# Shaping a minibinder against octanoyltransferase

An arginine projects from a helix of *Shewanella loihica* octanoyltransferase, where two aspartates of a 90-residue minibinder meet its positive charge. Nearby, a long binder loop lies across a glycine-rich stretch of this target. Every structure and outcome here reflects a computational view of the interface, not a laboratory measurement.

Target sequence: MPLKDTVLHIRHLGRQDYESVWHAMQEYTDNRDETSRDELWIVEHPPVFTQGQAGKSEHILNPGDIPVIQVDRGGQVTYHGPGQLVAYPLLDIKRLKIGVRQLVTDIEQSIVKMLALYGIEAYPKADAPGVYVEERKIASLGLRIRKGCSFHGLALNVDMDMSPFQRINPCGYAGLEMAQCKPLKGPQSVEEAGEKLIQTFSQELGYQHLEHHQGLTD

Starting binder: MSTDELVDEFVDRLFDKGYYDYLLGIYVRRDGKIVKNYFIFDPPEDGEPTENTSVVPLRIEDVTVYVYLPKDAPEEAKEAAREAKEEVMQ

The predicted pose of the binder on its target:
Amino acid sequence: MPLKDTVLHIRHLGRQDYESVWHAMQEYTDNRDETSRDELWIVEHPPVFTQGQAGKSEHILNPGDIPVIQVDRGGQVTYHGPGQLVAYPLLDIKRLKIGVRQLVTDIEQSIVKMLALYGIEAYPKADAPGVYVEERKIASLGLRIRKGCSFHGLALNVDMDMSPFQRINPCGYAGLEMAQCKPLKGPQSVEEAGEKLIQTFSQELGYQHLEHHQGLTD
Amino acid sequence: MSTDELVDEFVDRLFDKGYYDYLLGIYVRRDGKIVKNYFIFDPPEDGEPTENTSVVPLRIEDVTVYVYLPKDAPEEAKEAAREAKEEVMQ
């Protein structure tokens, strides 16, 4: 069955507490079945460090007053805060028939193509997930698959306080430099970045119908 | 099949075995360096398990593929990784 007839439901969550959205993702993933919708949640979080399942505490250098939360995604420590676009694809990859490798590629390409709309030359790396501009990481990716469905997702740095990244070794690499969109003349706000990413994401995955919702309730 | 193609096939077979609830990450080392990563995670530089994970290292030709799972993952999930490797090496 062609994916092009599948609707992607976009949920605009605004700024929401990390743990509440994380638990909502777990609940959606645990309770979904073959009739459940594919969703993309668009959100910002208050400052938080999240430690993935492969994370080592030695890469959390000086969290200060920013909470550190152990989470169930793969990967190492990362940071979320105001001015970072976070998008959570809650997709049934069995129904998509693209596999996890292709989903990762499609997410990376969605970001690359979105940044290209602004003349920004971005690229993924085979050995270090994420999207990069001039060797600086502009977007972080971390997924989990459960019951053949994805959760967690991507974080694109748009117009944020970048100093918390200095309090960790992001991705477990000391000296990794981070970038963001606004100084590169990319999207100037999370809202603008989200609108463009939704377009490139839906095109890359082949969704032809989008349905927009405010918040987690219909 | 090239090494890269064998590893891609390994990953696809592993997911087809239905234990993806327990897969946290898969990455590949050649000569001590990470050359490929299939899940969106940044692996430990040393390839060791972490406090919350276990790891199944699997040799495919000149690379080692590291499959990360939760510490409490069932042996069936670890065996699925070994089985997928055997299947692609036939």

Each variant edits the binder and is compared with the baseline, the best design so far.

## Polar contacts along the binder

The first variant is Asn52Asp, in a loop where the asparagine only grazes target Gln53 and Gln70. The predicted outcome is no real change in binding, so the baseline stays. Asp52 finds no lasting partner and the binder shifts position, suggesting that the asparagine contributes little here.

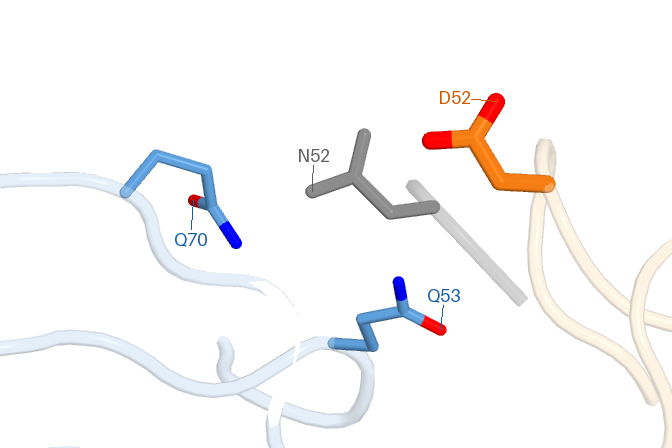
Asn52Asp near target Gln53 and Gln70, with the old side chain gray, the new one orange and target residues blue. Throughout, dashed lines are the polar contacts of just the one model drawn; the text goes by what most predictions agree on, which may be fewer bonds.

Asp8Trp/Asp46Tyr replaces two salt-bridging residues: Asp8 in the first helix pairs with target Arg101, and loop residue Asp46 with target Lys56. This sequence is predicted to bind more loosely and is set aside. It cannot be placed reliably on the target. Lost charge pairing is a plausible cause, though neither edit can be blamed alone.

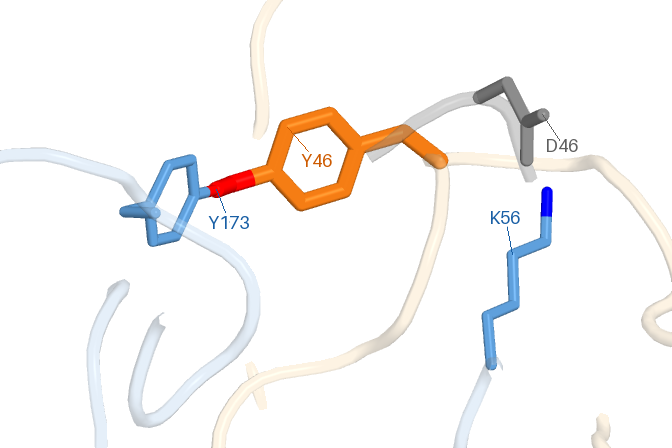
Asp46Tyr with target Lys56 and Tyr173.

Asp42Tyr changes a loop residue that forms a salt bridge with target Lys137, rests against target Gln76 and Cys171, and hydrogen-bonds to that glutamine through its backbone. Predicted binding deteriorates, and the edit is dropped. No dependable arrangement emerges, so crowding by the aromatic ring is only a guess.

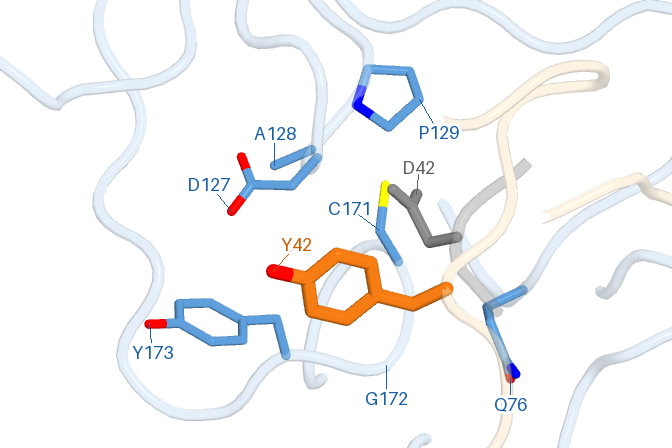
Asp42Tyr with target Gln76, Pro129, Cys171 and Tyr173.

Asp42His/Asn52Tyr replaces the same aspartate along with the lightly engaged asparagine. The binder is expected to bind less tightly, and the starting design remains the baseline. Its placement is again uncertain. A ring at position 42 may be awkward, but the second edit could also contribute.

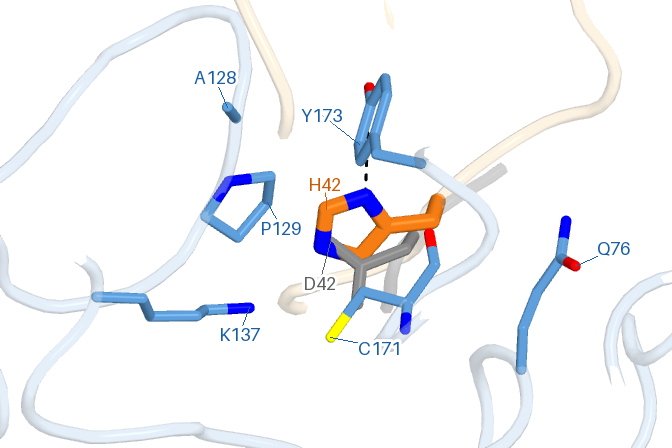
Asp42His with target Gln76, Pro129, Lys137 and Cys171.

## Around target Arg144

Pro70Val lies in the binder's fourth strand, where proline just brushes target Arg144. The computed outcome is positive for binding, and Val70 enters the baseline. Valine touches the arginine just as lightly, while binder Asn52 now settles against target Gln53. The benefit may be indirect, since valine suits a strand better than proline does.

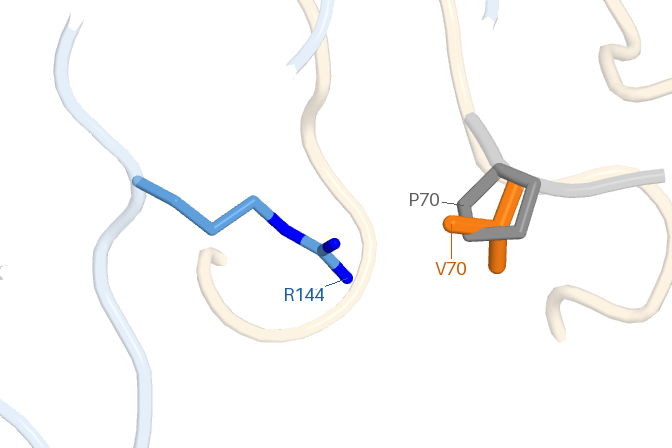
Pro70Val beside target Arg144.

Val70Tyr puts a much larger side chain at that glancing contact. The predicted outcome is a loss of binding, so valine stays. Tyrosine lies against target Gln53 and Arg144 and hydrogen-bonds to that arginine and the backbone of target Asp72. However, binder Val11 and Asp12 lose contacts with target Arg101, and binder Asp21 with target Arg146. The local gains seem to come at the expense of the wider fit.

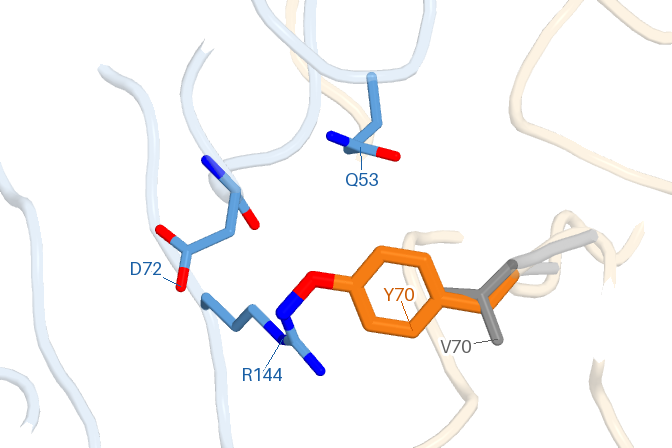
Val70Tyr with target Gln53, Asp72 and Arg144.

Asp21Ile alters a loop residue that leans on target Arg146, hydrogen-bonds to the backbone of target Lys147, and uses its own backbone to bond with target Arg144. This sequence is predicted to bind far more loosely and is discarded. Its modelled position is unreliable. Isoleucine has neither charge nor side-chain hydrogen bonds to offer, which probably makes it a poor match for this basic patch.

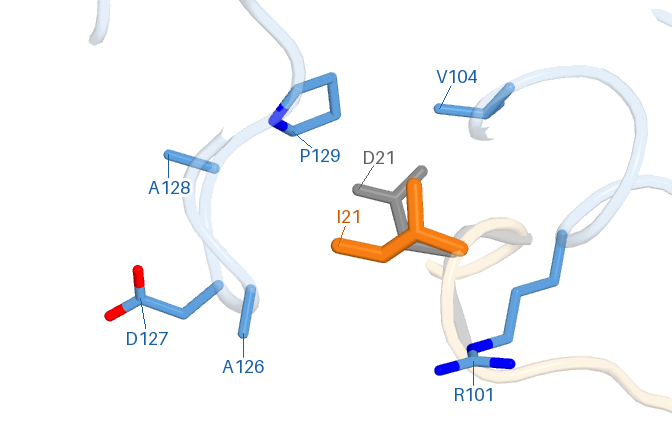
Asp21Ile, with the old binder laid onto the new pose, near target Arg101, Val104, Asp127 and Pro129.

## The binder's second strand and the loop beyond

Ile34Pro/Ile40Leu edits one strand residue and one loop residue. In the current baseline, Ile34 rests on target Asp127, while Ile40 only skims target Leu141, Gly142 and Leu143. Predicted binding improves, and both edits are carried forward. Pro34 makes little contact, whereas Leu40 nestles among target Val104, Glu108, Pro129 and Leu141 and forms a backbone hydrogen bond with target Gly142. Either edit, or both, could be responsible.

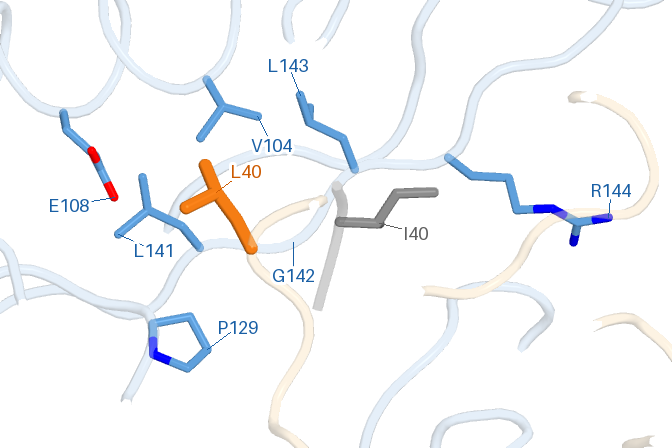
Ile40Leu with target Val104, Glu108, Pro129, Leu141 and Gly142.

Lys36Ala trims a strand residue at the fringe of target Ala126 and Asp127. The binder is expected to bind just as tightly, and the baseline keeps lysine. Ala36 hardly reaches target Ala126, and the contacts gained and lost elsewhere appear to balance.

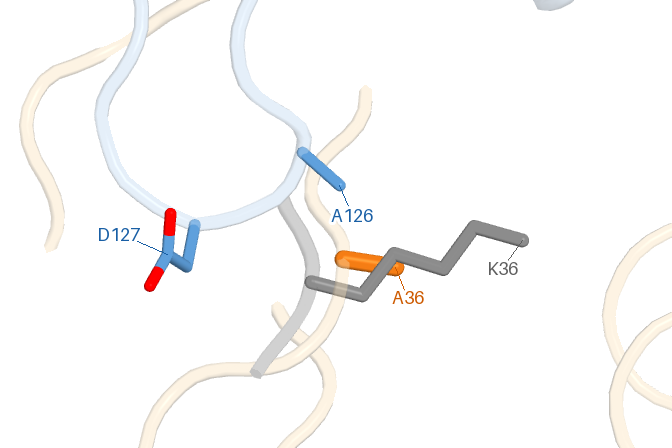
Lys36Ala beside target Ala126 and Asp127.

Leu40Gly removes the side chain lodged among target Val104, Glu108, Pro129 and Leu141. The computed outcome is positive for binding, and Gly40 joins the baseline. Glycine makes only faint contact, while binder Phe15 gains a contact with target Gly99. These changes do not readily explain the gain, though glycine's backbone freedom may let the loop settle with less strain.

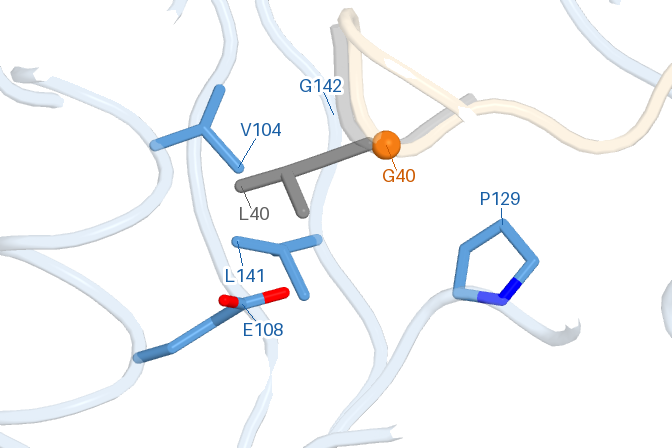
Leu40Gly with target Val104, Glu108, Pro129 and Leu141.

Next door, Phe41Asp replaces a ring lying against target Arg73, Gly74, Gly75, Gly142 and Leu143. The predicted outcome is a gain in binding, and the edit is kept. Asp41 stays against target Gly74 and Gly75, and both it and binder Tyr27 hydrogen-bond to the latter's backbone. Binder Asp42 also gains a backbone-to-backbone bond with target Gln76. Glycines leave their backbone accessible, so a small polar partner probably suits this stretch better than a nonpolar ring.

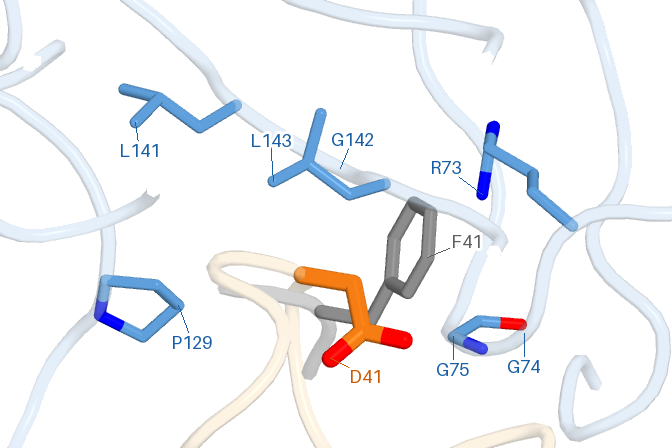
Phe41Asp with target Arg73, Gly74, Gly75, Gly142 and Leu143.

## The target loop from Gln53 to Lys56

Thr50His changes a loop residue that hydrogen-bonds to the backbone of target Gln53 and sits against target Ala54. This sequence is predicted to bind more loosely and is not adopted. Histidine touches target Ala54, Gly55 and Lys56, bonding to the backbone of the first two. Target Lys56 also switches its salt bridge from binder Asp46 to Glu45. The new bonds apparently do not make up for the original arrangement.

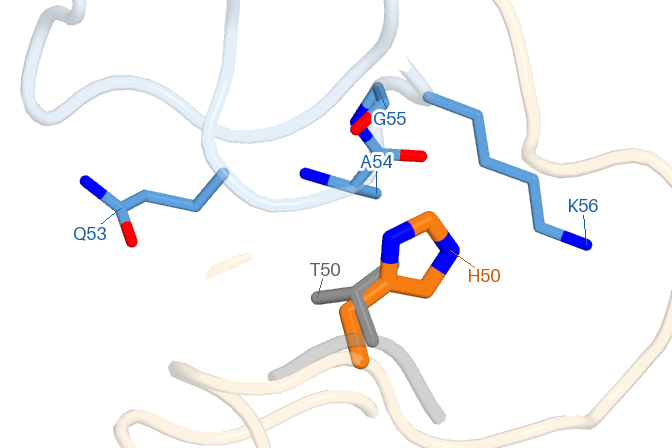
Thr50His with target Gln53, Ala54, Gly55 and Lys56.

Thr50Met swaps the same hydrogen-bonding threonine for a flexible, nonpolar chain. Modelled binding weakens, so threonine remains. Methionine contacts target Ala54 and Lys56, while several contacts elsewhere disappear, including the bond from binder Tyr27 to target Gly75. Both replacements are larger and give up the bond to target Gln53, suggesting that a short hydroxyl-bearing side chain fits this spot.

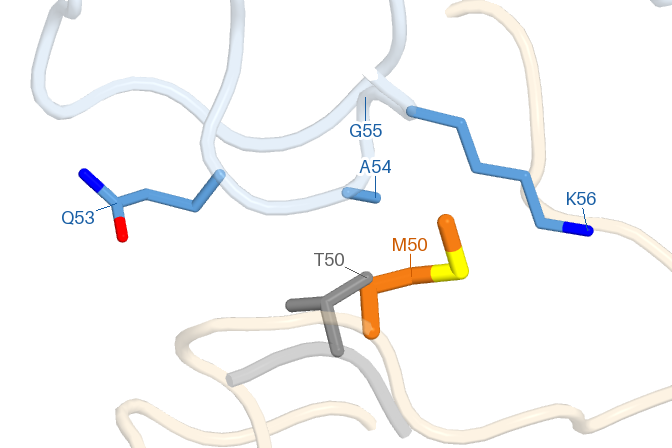
Thr50Met with target Gln53, Ala54, Gly55 and Lys56.

## Around target Gly75 and Gln76

Asp41Phe/Glu45Asp restores the ring where aspartate bonds to target Gly75, and shortens a loop glutamate that hydrogen-bonds to target His59 near the like-charged target Glu58. The binder is expected to bind slightly less tightly, and neither edit is kept. Phe41 regains its broad contact, but the hydrogen bonds to target Gly75 vanish. Asp45 retains its neighbors and adds a salt bridge to target Lys56 and a hydrogen bond to target Gln76. The decline agrees with the earlier preference for Asp41, although the effect of Glu45Asp alone is unknown.

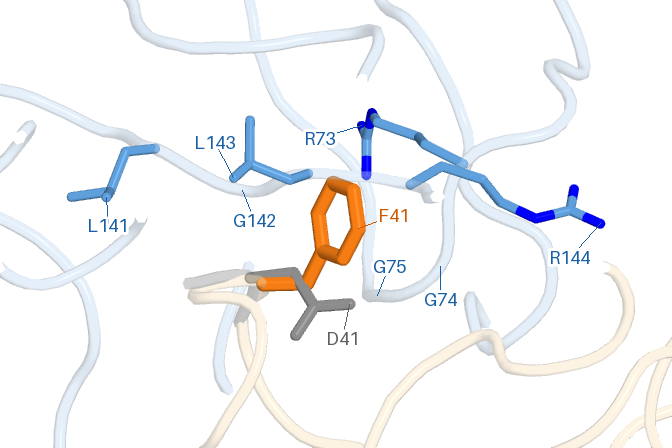
Asp41Phe with target Arg73, Gly74, Gly75, Gly142 and Leu143.

Phe15Trp/Asp42Ile enlarges a helix residue resting on target Ile93, Gly99, Val100 and Ile145, and replaces the aspartate that now contacts target Gln76, Pro129 and Lys137. The computed outcome is flat for binding, leaving the baseline unchanged. Trp15 keeps the same partners. Ile42 loses the salt bridge but preserves the backbone bond with target Gln76 and touches target Pro170 and Cys171. Charge at position 42 may therefore be dispensable, unless tryptophan masks a cost.

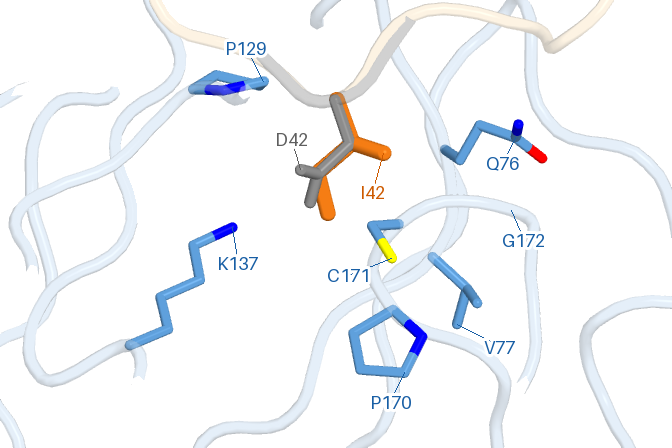
Asp42Ile with target Gln76, Lys137, Pro170 and Cys171.

Asp42Tyr returns, this time in the remodelled loop, replacing the same partner of target Gln76, Pro129 and Lys137. The predicted outcome is a loss of binding, so aspartate stays. Tyrosine touches all three, plus target Pro170 and Cys171, and hydrogen-bonds to the lysine. Yet the salt bridge and the backbone pairing with target Gln76 are gone, and binder Asp41 and Pro44 each lose a contact. Every variant with a ring here fares worse, suggesting that such bulk unseats the loop.

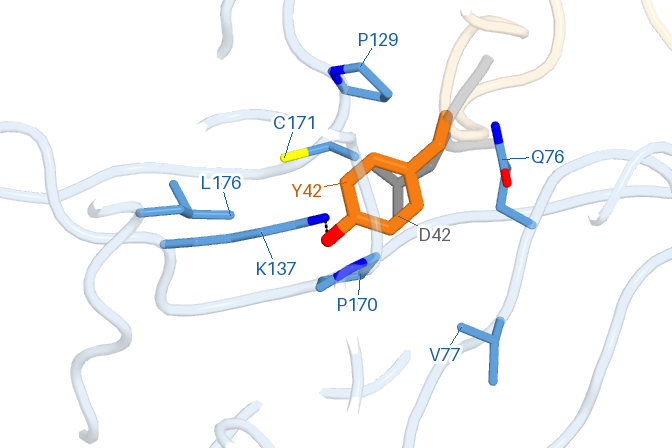
Asp42Tyr with target Gln76, Pro129, Lys137, Pro170 and Cys171.

## The whole interface

The best design carries Ile34Pro/Ile40Gly/Phe41Asp/Pro70Val. It is predicted to bind far better than the start, and its interface is modelled with confidence.

Final binder: MSTDELVDEFVDRLFDKGYYDYLLGIYVRRDGKPVKNYFGDDPPEDGEPTENTSVVPLRIEDVTVYVYLVKDAPEEAKEAAREAKEEVMQ

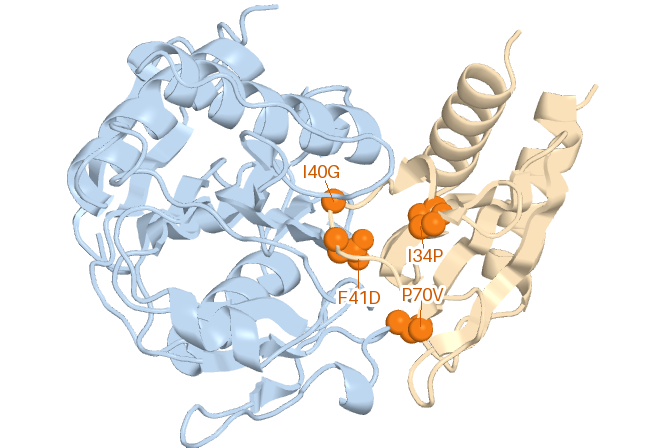
The final complex, with the target pale blue, the binder pale orange and side chains that differ from the start as orange spheres.

The predictions favor a binder that meets the target's exposed backbone with short polar side chains: Asp21 at target Lys147, Asp41 at target Gly75 and Thr50 at target Gln53. Position 42 pairs its backbone with target Gln76 and suits aspartate, with isoleucine tolerated alongside Trp15. Glycine is preferred to leucine at position 40, and valine to proline or tyrosine at 70, while Pro34 is never tested alone.

Around these, the modelled interface keeps binder Asp8 and Asp12 at target Arg101, binder Asp46 at target Lys56, and an aromatic residue at position 15 on the hydrophobic patch around target Val100, although no variant isolates their contributions. The predictions argue against isoleucine at 21 above all, and against bulky replacements at 41, 42, 50 and 70, even when they touch more of the target.